User: The target is a DUF4625 domain-containing protein from Odoribacteraceae: MKQIYLLLFGVLFFVGCHDTKIGYLKTENASYGIDSLIIRKELDMTNVDDKNRVEKEIPWLTDNIQGVLGTAPIRYKLSGVKAPSVEAETIFLKEFKVRGGGRMELPLYTELPVGRYVVSLYLSNEDYSAVLTDVYTFIVKEK

The starting antibody Fv, with its heavy (HC) and light (LC) chains each numbered sequentially, is: VH: QVQLVQSGAEVKKPGASVKVSCKASGYTFTNYAMHWVRQAPGQGLEWMGYISPNVGLTKYNEKFRGKATMTSDTSASTAYMELSSLRSDDTAVYYCARFPDTPDPRAYWGQGTTVTVSS VL: DIVMTQSPSTLSASVGDRVTITCKASQDINKKLAWYQQKPGKAPKLLISDATSLQSGVPSRFSGSGSGTEFTLTISSLQPDDFATYFCQQLLSYPVTFGQGTKLEIK

Computed backbone of the complex, before any changes:
Amino acid sequence: MKQIYLLLFGVLFFVGCHDTKIGYLKTENASYGIDSLIIRKELDMTNVDDKNRVEKEIPWLTDNIQGVLGTAPIRYKLSGVKAPSVEAETIFLKEFKVRGGGRMELPLYTELPVGRYVVSLYLSNEDYSAVLTDVYTFIVKEK
Amino acid sequence: QVQLVQSGAEVKKPGASVKVSCKASGYTFTNYAMHWVRQAPGQGLEWMGYISPNVGLTKYNEKFRGKATMTSDTSASTAYMELSSLRSDDTAVYYCARFPDTPDPRAYWGQGTTVTVSS
Amino acid sequence: DIVMTQSPSTLSASVGDRVTITCKASQDINKKLAWYQQKPGKAPKLLISDATSLQSGVPSRFSGSGSGTEFTLTISSLQPDDFATYFCQQLLSYPVTFGQGTKLEIK
């Protein structure tokens, strides 16, 4: 009788020991608004925006992502990239950064080959995670 | 001088797991993906996947998804590959490698780690 | 998946011979091809990247040519040290794939 109660109590205890998720993460409305950025490898110093970028050494930056709702802190990581080639992906993985709020960055003088780079992001907080598939596109052009 | 130095040979029974290490030196570990390549006895080379230490992203050849797990320890400049639920046909030499690209056309390979799975 | 097919599978040749090994891709890979030499019990050694670019320290008797789907590795005057297995590798798209190998044997 005592051993039966200990076994039953132990079984119920293990069955009842689940980590309770606290908080939330909602991403169904997540967006950068304009979901692409054109990066030009050859900058035109007669263009006011290009001149400012060169003089102030401004990298290629996105806005923060909008429409992510959840319990802080929320972490942002690269989940994947669709790139034109193995080489293009390799360079992207070397250069790419994403910061809090989902602001993404590529170097002013990127070595990326010409082409399209479609980004997916992994978002997480303490108890939840989500993948934003194909959420943003970097379009690299020569000029 | 770039070097990739792998852990020593392993002999395992079916159903076990093995974790192979690859310590990099002579370059900035986070700047390059580390690839894993398998060569079964008398066979060609098979790409298994990579890990990018910079962003923590892995990509697997679908053949090895669920079999291989690739991780890294940036503070030790070391990449790892774990093989689970070993079978006799997992017997092979396993290489870590850095592949050439246009900015840096050089390649580096570890010396290989022989994993033998026998009952 | 891009399939890389090498020919021949085995090649017998004598010292001093001119040797050609071919690699055919199942689709256009531009010039994203590497050639490796592998000796028994050793890791592959990169000879040529981007189809034609000879690696530092590799003897000038090795050369690569081709683009698109057909590539060749040429050894202009075979030396004793060149008896090995040779692999091509495509680096255009994932999964990365290798040719099945060409074993170069002494005649």
């Amino acid at each position: 009788m005592k051993q039966i109660y200990l076994l039953l109590f132990g079984v119920l205890f293990f069955v009842g020991c689940h980590d309770t998720k606290i908080g939330y993460l909602k991403t169904e409305n997540a967006s950068y608004g304009i979901d692409s950025l054109i990066i030009r490898k050859e900058l035109d110093m007669t263009n006011v925006d290009d001149k400012n970028r060169v003089e102030k050494e401004i990298p290629w930056l996105t806005d923060n992502i909008q429409g992510v709702l959840g319990t802080a802190p929320i972490r942002y990581k690269l989940s994947g990239v669709k790139a034109p080639s193995v080489e293009a992906e390799t360079i992207f993985l070397k250069e790419f950064k994403v910061r809090g709020g989902g602001r993404m960055e590529l170097p002013l003088y990127t070595e990326l080959p010409v082409g399209r780079y479609v980004v997916s992001l992994y978002l997480s907080n303490e108890d939840y995670s989500a993948v934003l598939t194909d959420v943003y596109t970097f379009i690299v052009k020569e000029k | 001088q770039v070097q990739l130095v792998q852990s020593g040979a392993e002999v395992k029974k079916p159903g076990a797991s093995v974790k192979v290490s690859c310590k990099a030196s002579g370059y900035t570990f986070t700047n390059y993906a580390m690839h894993w390549v398998r060569q079964a006895p008398g066979q060609g080379l098979e790409w298994m996947g990579y890990i990018s230490p910079n962003v923590g992203l892995t990509k697997y050849n679908e053949k090895f998804r669920g079999k291989a797990t690739m991780t890294s320890d940036t503070s030790a400049s070391t990449a790892y590959m774990e093989l689970s639920s070993l079978r006799s046909d997992d017997t092979a030499v396993y290489y870590c490698a850095r592949f050439p690209d246009t900015p840096d056309p050089r390649a580096y390979w570890g010396q290989g780690t022989t994993v033998t799975v026998s009952s | 998946d891009i399939v890389m097919t090498q020919s021949p599978s085995t090649l017998s040749a004598s010292v001093g011979d001119r040797v050609t090994i071919t690699c055919k891709a199942s689709q256009d890979i531009n010039k994203k091809l590497a050639w490796y030499q592998q000796k028994p019990g050793k890791a592959p050694k990169l000879l040529i990247s981007d189809a034609t670019s000879l690696q530092s320290g590799v003897p000038s008797r090795f050369s690569g040519s081709g683009s698109g789907t057909e590539f060749t590795l040429t050894i202009s005057s075979l030396q004793p040290d060149d008896f090995a297995t040779y692999f091509c590798q495509q680096l255009l798209s994932y999964p990365v794939t290798f040719g099945q190998g060409t074993k170069l044997e002494i005649k």

Expert: All structures and effects described here are computational predictions, assessed at the binding interface rather than measured.

User: What does HC Asn54Gln do?

Expert: HC Asn54, in CDR-H2, hydrogen bonds to the backbone of target Leu93 and Lys94. The mutation is predicted to impair binding, and the candidate has no reliable pose. Glutamine keeps the amide, but its extra methylene probably carries that group past its backbone partners.

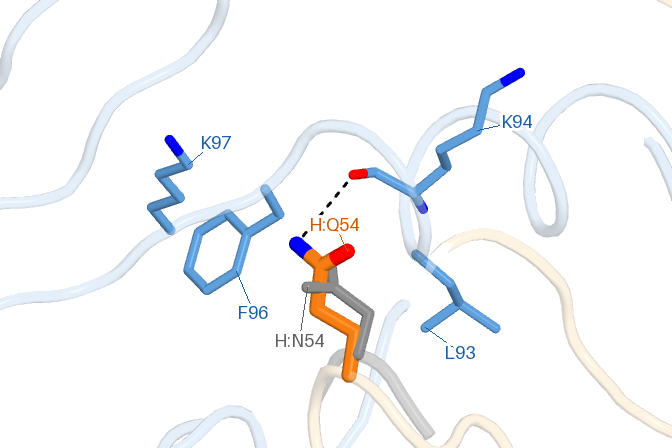
HC Asn54Gln is shown near target Leu93, Lys94, Phe96 and Lys97, with the old side chain gray, the new one orange and the target blue. Here and below, any dashes link polar atoms that lie close in one sampled model; the discussion ignores those that don't recur across predictions.

User: What about HC Tyr50Glu?

Expert: This CDR-H2 tyrosine hydrogen bonds to target Glu89 and rests against both Glu89 and Leu93. Glutamate is predicted to impair binding. Its contacts are uncertain, but it likely gives up the ring's packing and brings a negative charge beside another.

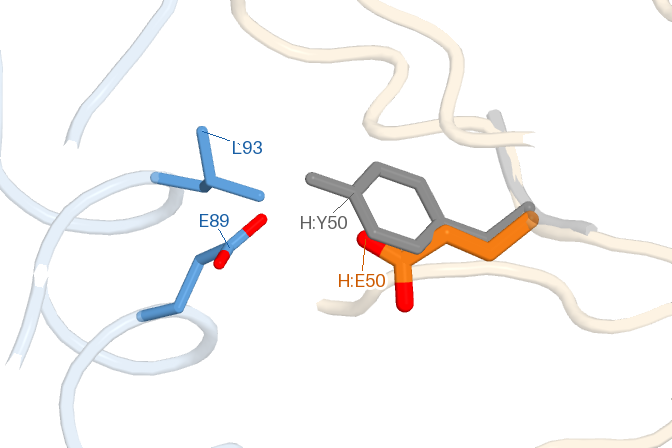
HC Tyr50Glu is overlaid on the template's pose beside target Glu89 and Leu93.

User: And HC Ser52Lys?

Expert: HC Ser52, in the same loop, sits against target Leu93. Lysine here is predicted to impair binding. No dependable pose emerges, though a long, charged side chain plausibly fits badly where a small one meets a leucine.

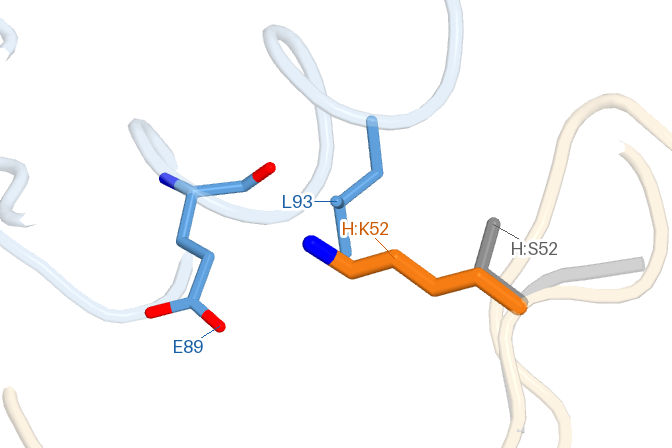
HC Ser52Lys is superimposed on the template's pose near target Glu89 and Leu93.

User: How does HC Lys59His fare?

Expert: HC Lys59, also in CDR-H2, forms a salt bridge with target Glu89. The swap is predicted to impair binding and leaves the pose unresolved. Histidine is shorter and mostly neutral, so it probably cannot sustain the charge pair.

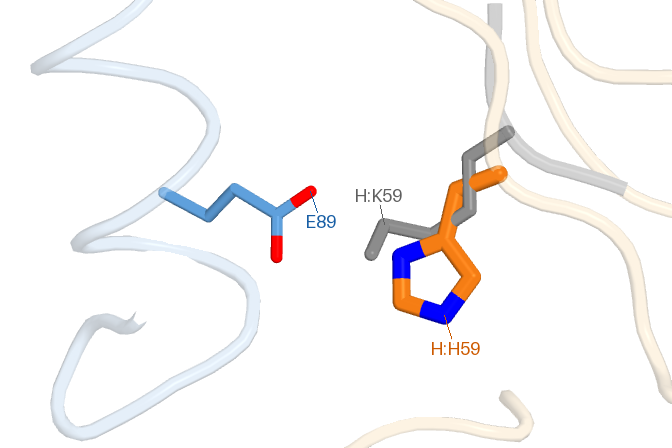
HC Lys59His appears with target Glu89.

User: What happens with HC Asn31Asp?

Expert: HC Asn31, in CDR-H1, lies against target Lys94. This mutation is predicted to improve binding, so the candidate replaces the starting design as the template. Aspartate keeps that contact, and HC Asp101 now touches target Glu87. A negative charge of nearly the same shape likely suits the lysine, although no salt bridge appears between them.

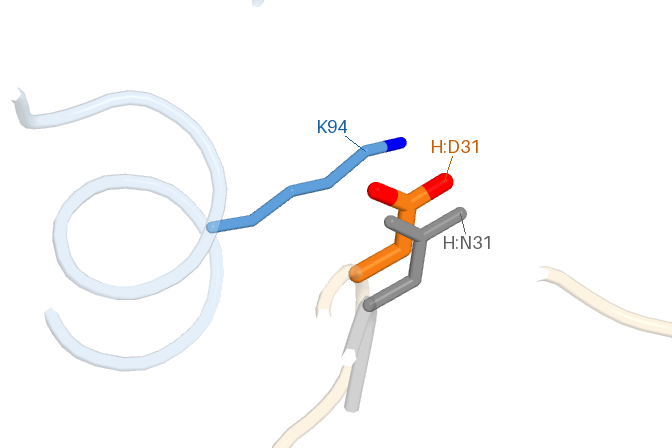
HC Asn31Asp is drawn beside target Lys94.

User: What about HC Asp31Met at that position?

Expert: Replacing the aspartate that rests on target Lys94 is predicted to impair binding. Methionine only grazes the lysine. HC Asp101 gains a salt bridge to target Lys94, while HC Asn54 loses a hydrogen bond that the template makes to the backbone of target Phe96. The new bridge apparently cannot make up for losing a compact polar partner at HC position 31.

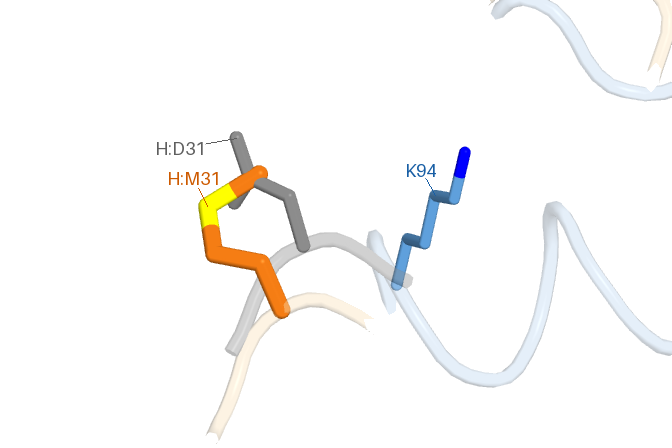
HC Asp31Met is shown with target Lys94.

User: What does HC Leu57Phe do?

Expert: HC Leu57, in CDR-H2, lies over Ser79 and Gly80 in a target strand. Phenylalanine is predicted to impair binding severely. It keeps those contacts and reaches target Leu93, but packing is lost between HC Tyr50 and target Glu89, and between HC Asp101 and target Glu87. The larger ring may push the surrounding interface out of position.

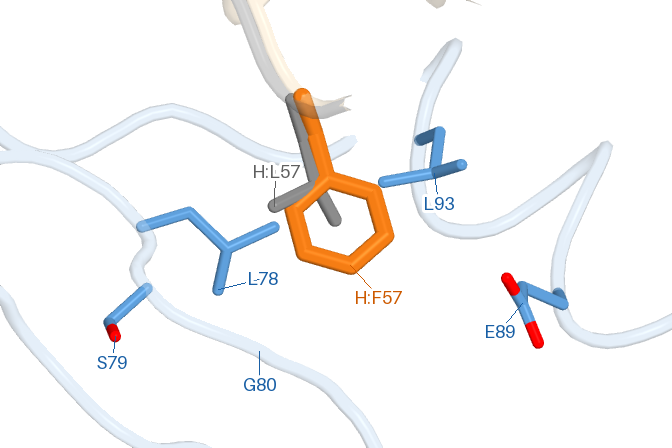
HC Leu57Phe appears among target Leu78, Ser79, Gly80, Glu89 and Leu93.

User: And HC Asp31Gln?

Expert: The template still has aspartate against target Lys94, and glutamine is predicted to impair binding. Like methionine, it hardly contacts the lysine, suggesting that longer, neutral side chains suit this spot less well.

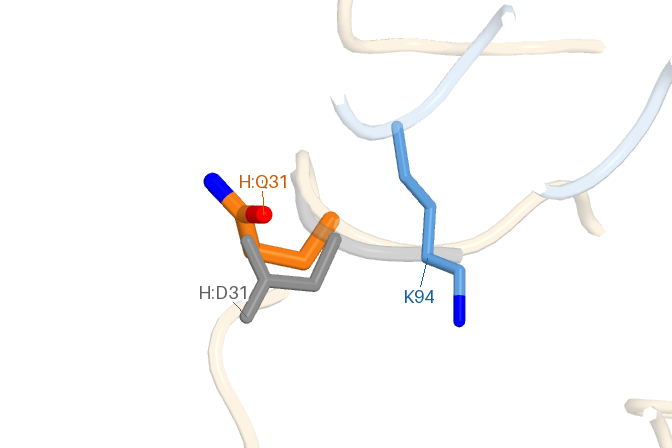
HC Asp31Gln is drawn next to target Lys94.

User: How about HC Thr102His?

Expert: HC Thr102, in CDR-H3, hydrogen bonds to target Glu87 through both backbone and side chain. Histidine is predicted to improve binding, and this candidate becomes the template. The ring only brushes target Glu87 and Thr90. HC Asp101 moves from target Glu87 to pack against and hydrogen bond with Thr90, and HC Asn54 loses its bond to target Phe96. The loop may settle more favorably, but the contacts do not clearly explain the gain.

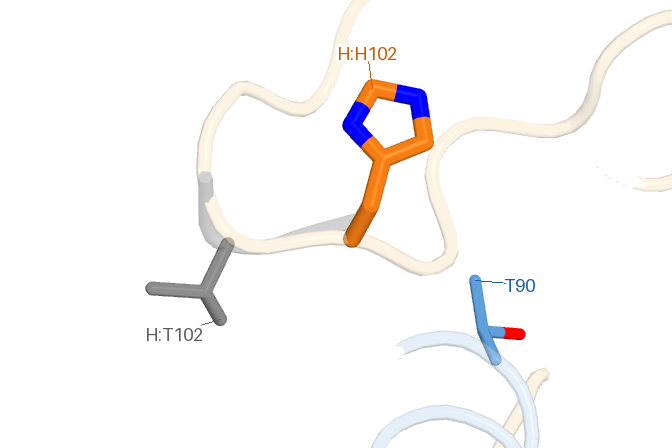
HC Thr102His is shown near target Thr90, with the previous binder overlaid on the new pose.

User: What does HC Asp101His do next door?

Expert: HC Asp101 now touches and hydrogen bonds to target Thr90. The mutation is predicted to impair binding. Histidine keeps the packing without the hydrogen bond, while HC Asn54 regains its bond to target Phe96. The ring may be too bulky beside this target helix.

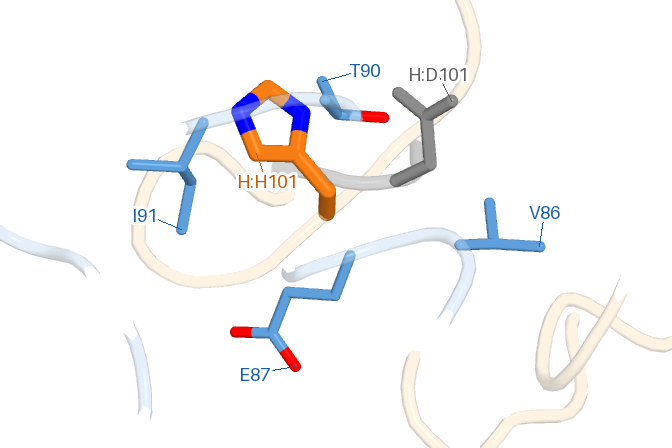
HC Asp101His appears with target Val86, Glu87, Thr90 and Ile91.

User: What about HC Ser52Asp?

Expert: Exchanging the serine that touches target Leu93 for aspartate is predicted to impair binding greatly. The candidate cannot be placed reliably. As with lysine, added size and charge are probably unwelcome against the leucine.

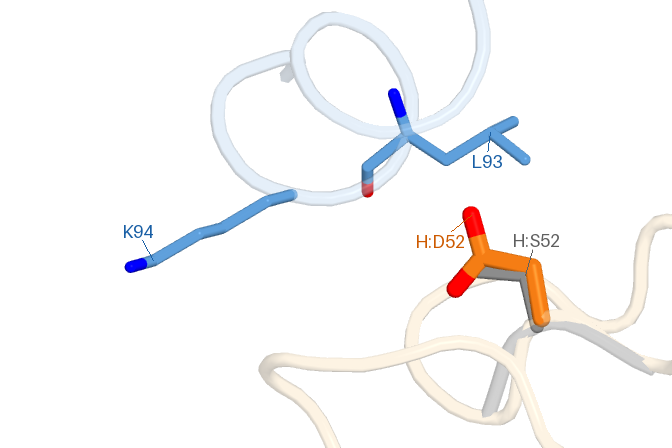
HC Ser52Asp is laid over the template's pose near target Leu93 and Lys94.

User: How does HC Lys59His behave on the current template?

Expert: The lysine still pairs with target Glu89, and this time histidine is predicted to impair binding sharply, again without a trustworthy pose. Setbacks on two different templates suggest that the salt bridge matters.

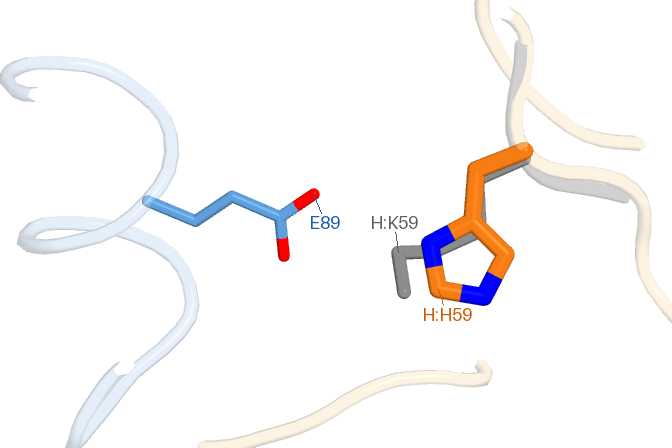
HC Lys59His is drawn beside target Glu89.

User: And HC Asn54Glu?

Expert: The asparagine retains its hydrogen bonds to the backbone of target Leu93 and Lys94. Glutamate is predicted to impair binding severely, with the pose left uncertain. It has glutamine's extra length and cannot donate a hydrogen bond when charged, so it likely matches that backbone poorly.

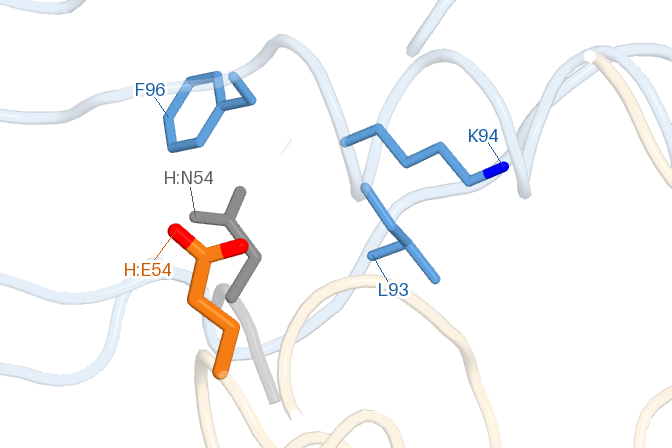
HC Asn54Glu is shown with target Leu93, Lys94 and Phe96.

User: What happens with LC Tyr94Lys?

Expert: LC Tyr94, in CDR-L3, leans on target Val86 and Glu89. Lysine is predicted to impair binding greatly, and no reliable pose results. Although it could in principle pair with the glutamate, the broad aromatic surface seems more useful here.

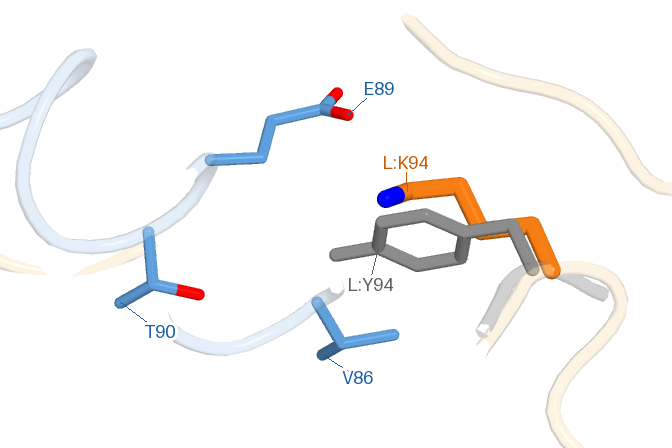
LC Tyr94Lys is overlaid on the template's pose near target Val86, Glu89 and Thr90.

User: What about HC Leu57Thr?

Expert: The leucine covers target Ser79 and Gly80. Threonine is predicted to impair binding strongly. It trades that packing for a hydrogen bond to the backbone of target Leu78. Taken with phenylalanine, this suggests that the site needs a nonpolar side chain of about leucine's size.

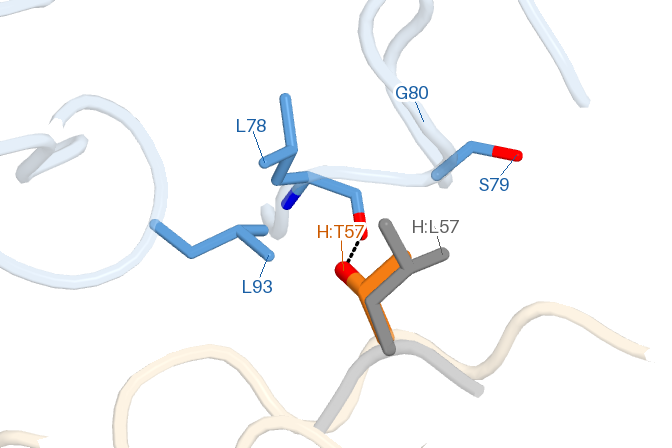
HC Leu57Thr appears with target Leu78, Ser79, Gly80 and Leu93.

User: How does HC Ser52Ile fare?

Expert: This again replaces the serine resting on target Leu93, and it is predicted to impair binding severely. The new contacts cannot be assigned. Since positive, negative and hydrophobic replacements all fall behind, limited room is the likeliest shared cause.

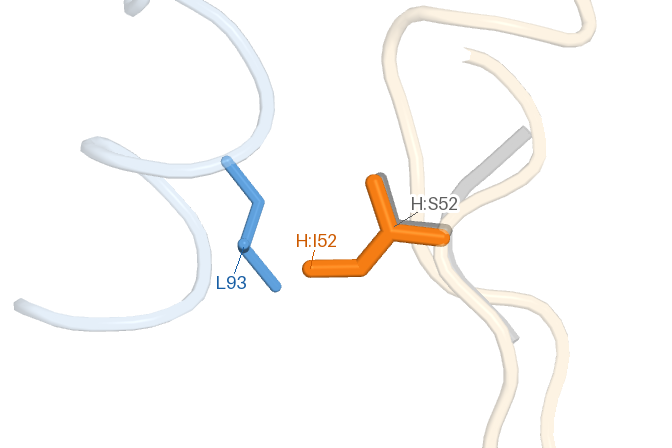
HC Ser52Ile is superimposed on the template's pose beside target Leu93.

User: And HC Asp101Ser?

Expert: The aspartate lies against target Thr90 and hydrogen bonds to it. Serine is predicted to improve binding and is carried into the template. It makes only glancing contact with target Glu87, Thr90 and Ile91. However, the HC His102 backbone gains a hydrogen bond to target Glu87, and LC Leu91 gains packing and a backbone-to-backbone hydrogen bond with target Val86. A smaller, neutral residue may let both chains settle closer to the helix, which also fits the result for the bulkier histidine.

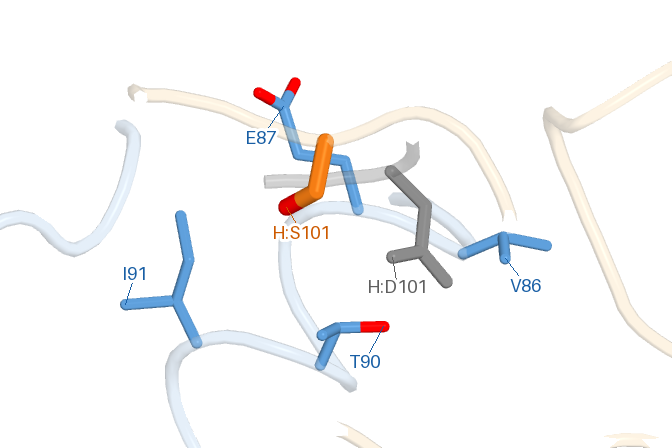
HC Asp101Ser is drawn with target Val86, Glu87, Thr90 and Ile91.

User: Which candidate is best overall?

Expert: The combination HC Asn31Asp/Asp101Ser/Thr102His is predicted to improve binding greatly over the start, and its interface is modelled with confidence. Its sequence is: VH: QVQLVQSGAEVKKPGASVKVSCKASGYTFTDYAMHWVRQAPGQGLEWMGYISPNVGLTKYNEKFRGKATMTSDTSASTAYMELSSLRSDDTAVYYCARFPSHPDPRAYWGQGTTVTVSS VL: DIVMTQSPSTLSASVGDRVTITCKASQDINKKLAWYQQKPGKAPKLLISDATSLQSGVPSRFSGSGSGTEFTLTISSLQPDDFATYFCQQLLSYPVTFGQGTKLEIK

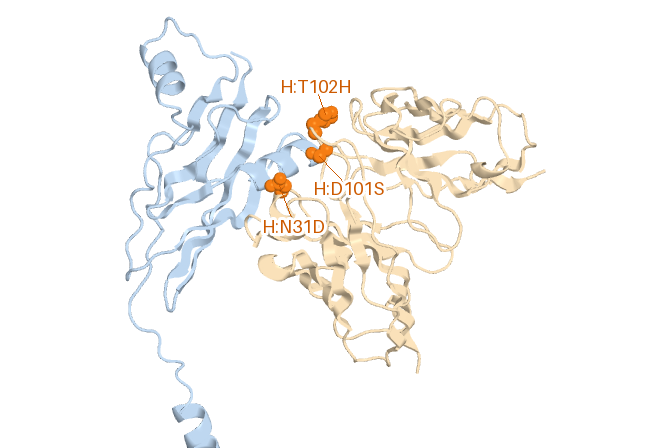
The whole complex shows the target pale blue and the binder pale orange, with the side chains of HC Asn31Asp/Asp101Ser/Thr102His as orange spheres.

User: What does this target want from a binder?

Expert: The predictions favor a close fit along the target's helical stretch from Val86 to Lys94. Target Glu89 takes a salt bridge from HC Lys59 and aromatic contacts from HC Tyr50 and LC Tyr94. Target Glu87 pairs with LC Lys32 and, in the best candidate, hydrogen bonds to both the backbone and side chain of HC His102. Target Val86 makes backbone hydrogen bonds with LC Leu91 and LC Leu92.

Around target Leu93 and Lys94, they favor a small HC Ser52, the short amide of HC Asn54 and the short acid of HC Asp31. A medium-sized nonpolar HC Leu57 suits the adjacent strand, and a small HC Ser101 appears to leave room for other contacts.

They argue against adding bulk at HC positions 52 and 101, lengthening HC positions 31 and 54, resizing HC Leu57, or removing the lysine and tyrosines around target Glu89. An extra contact is not expected to help when it costs the surrounding fit.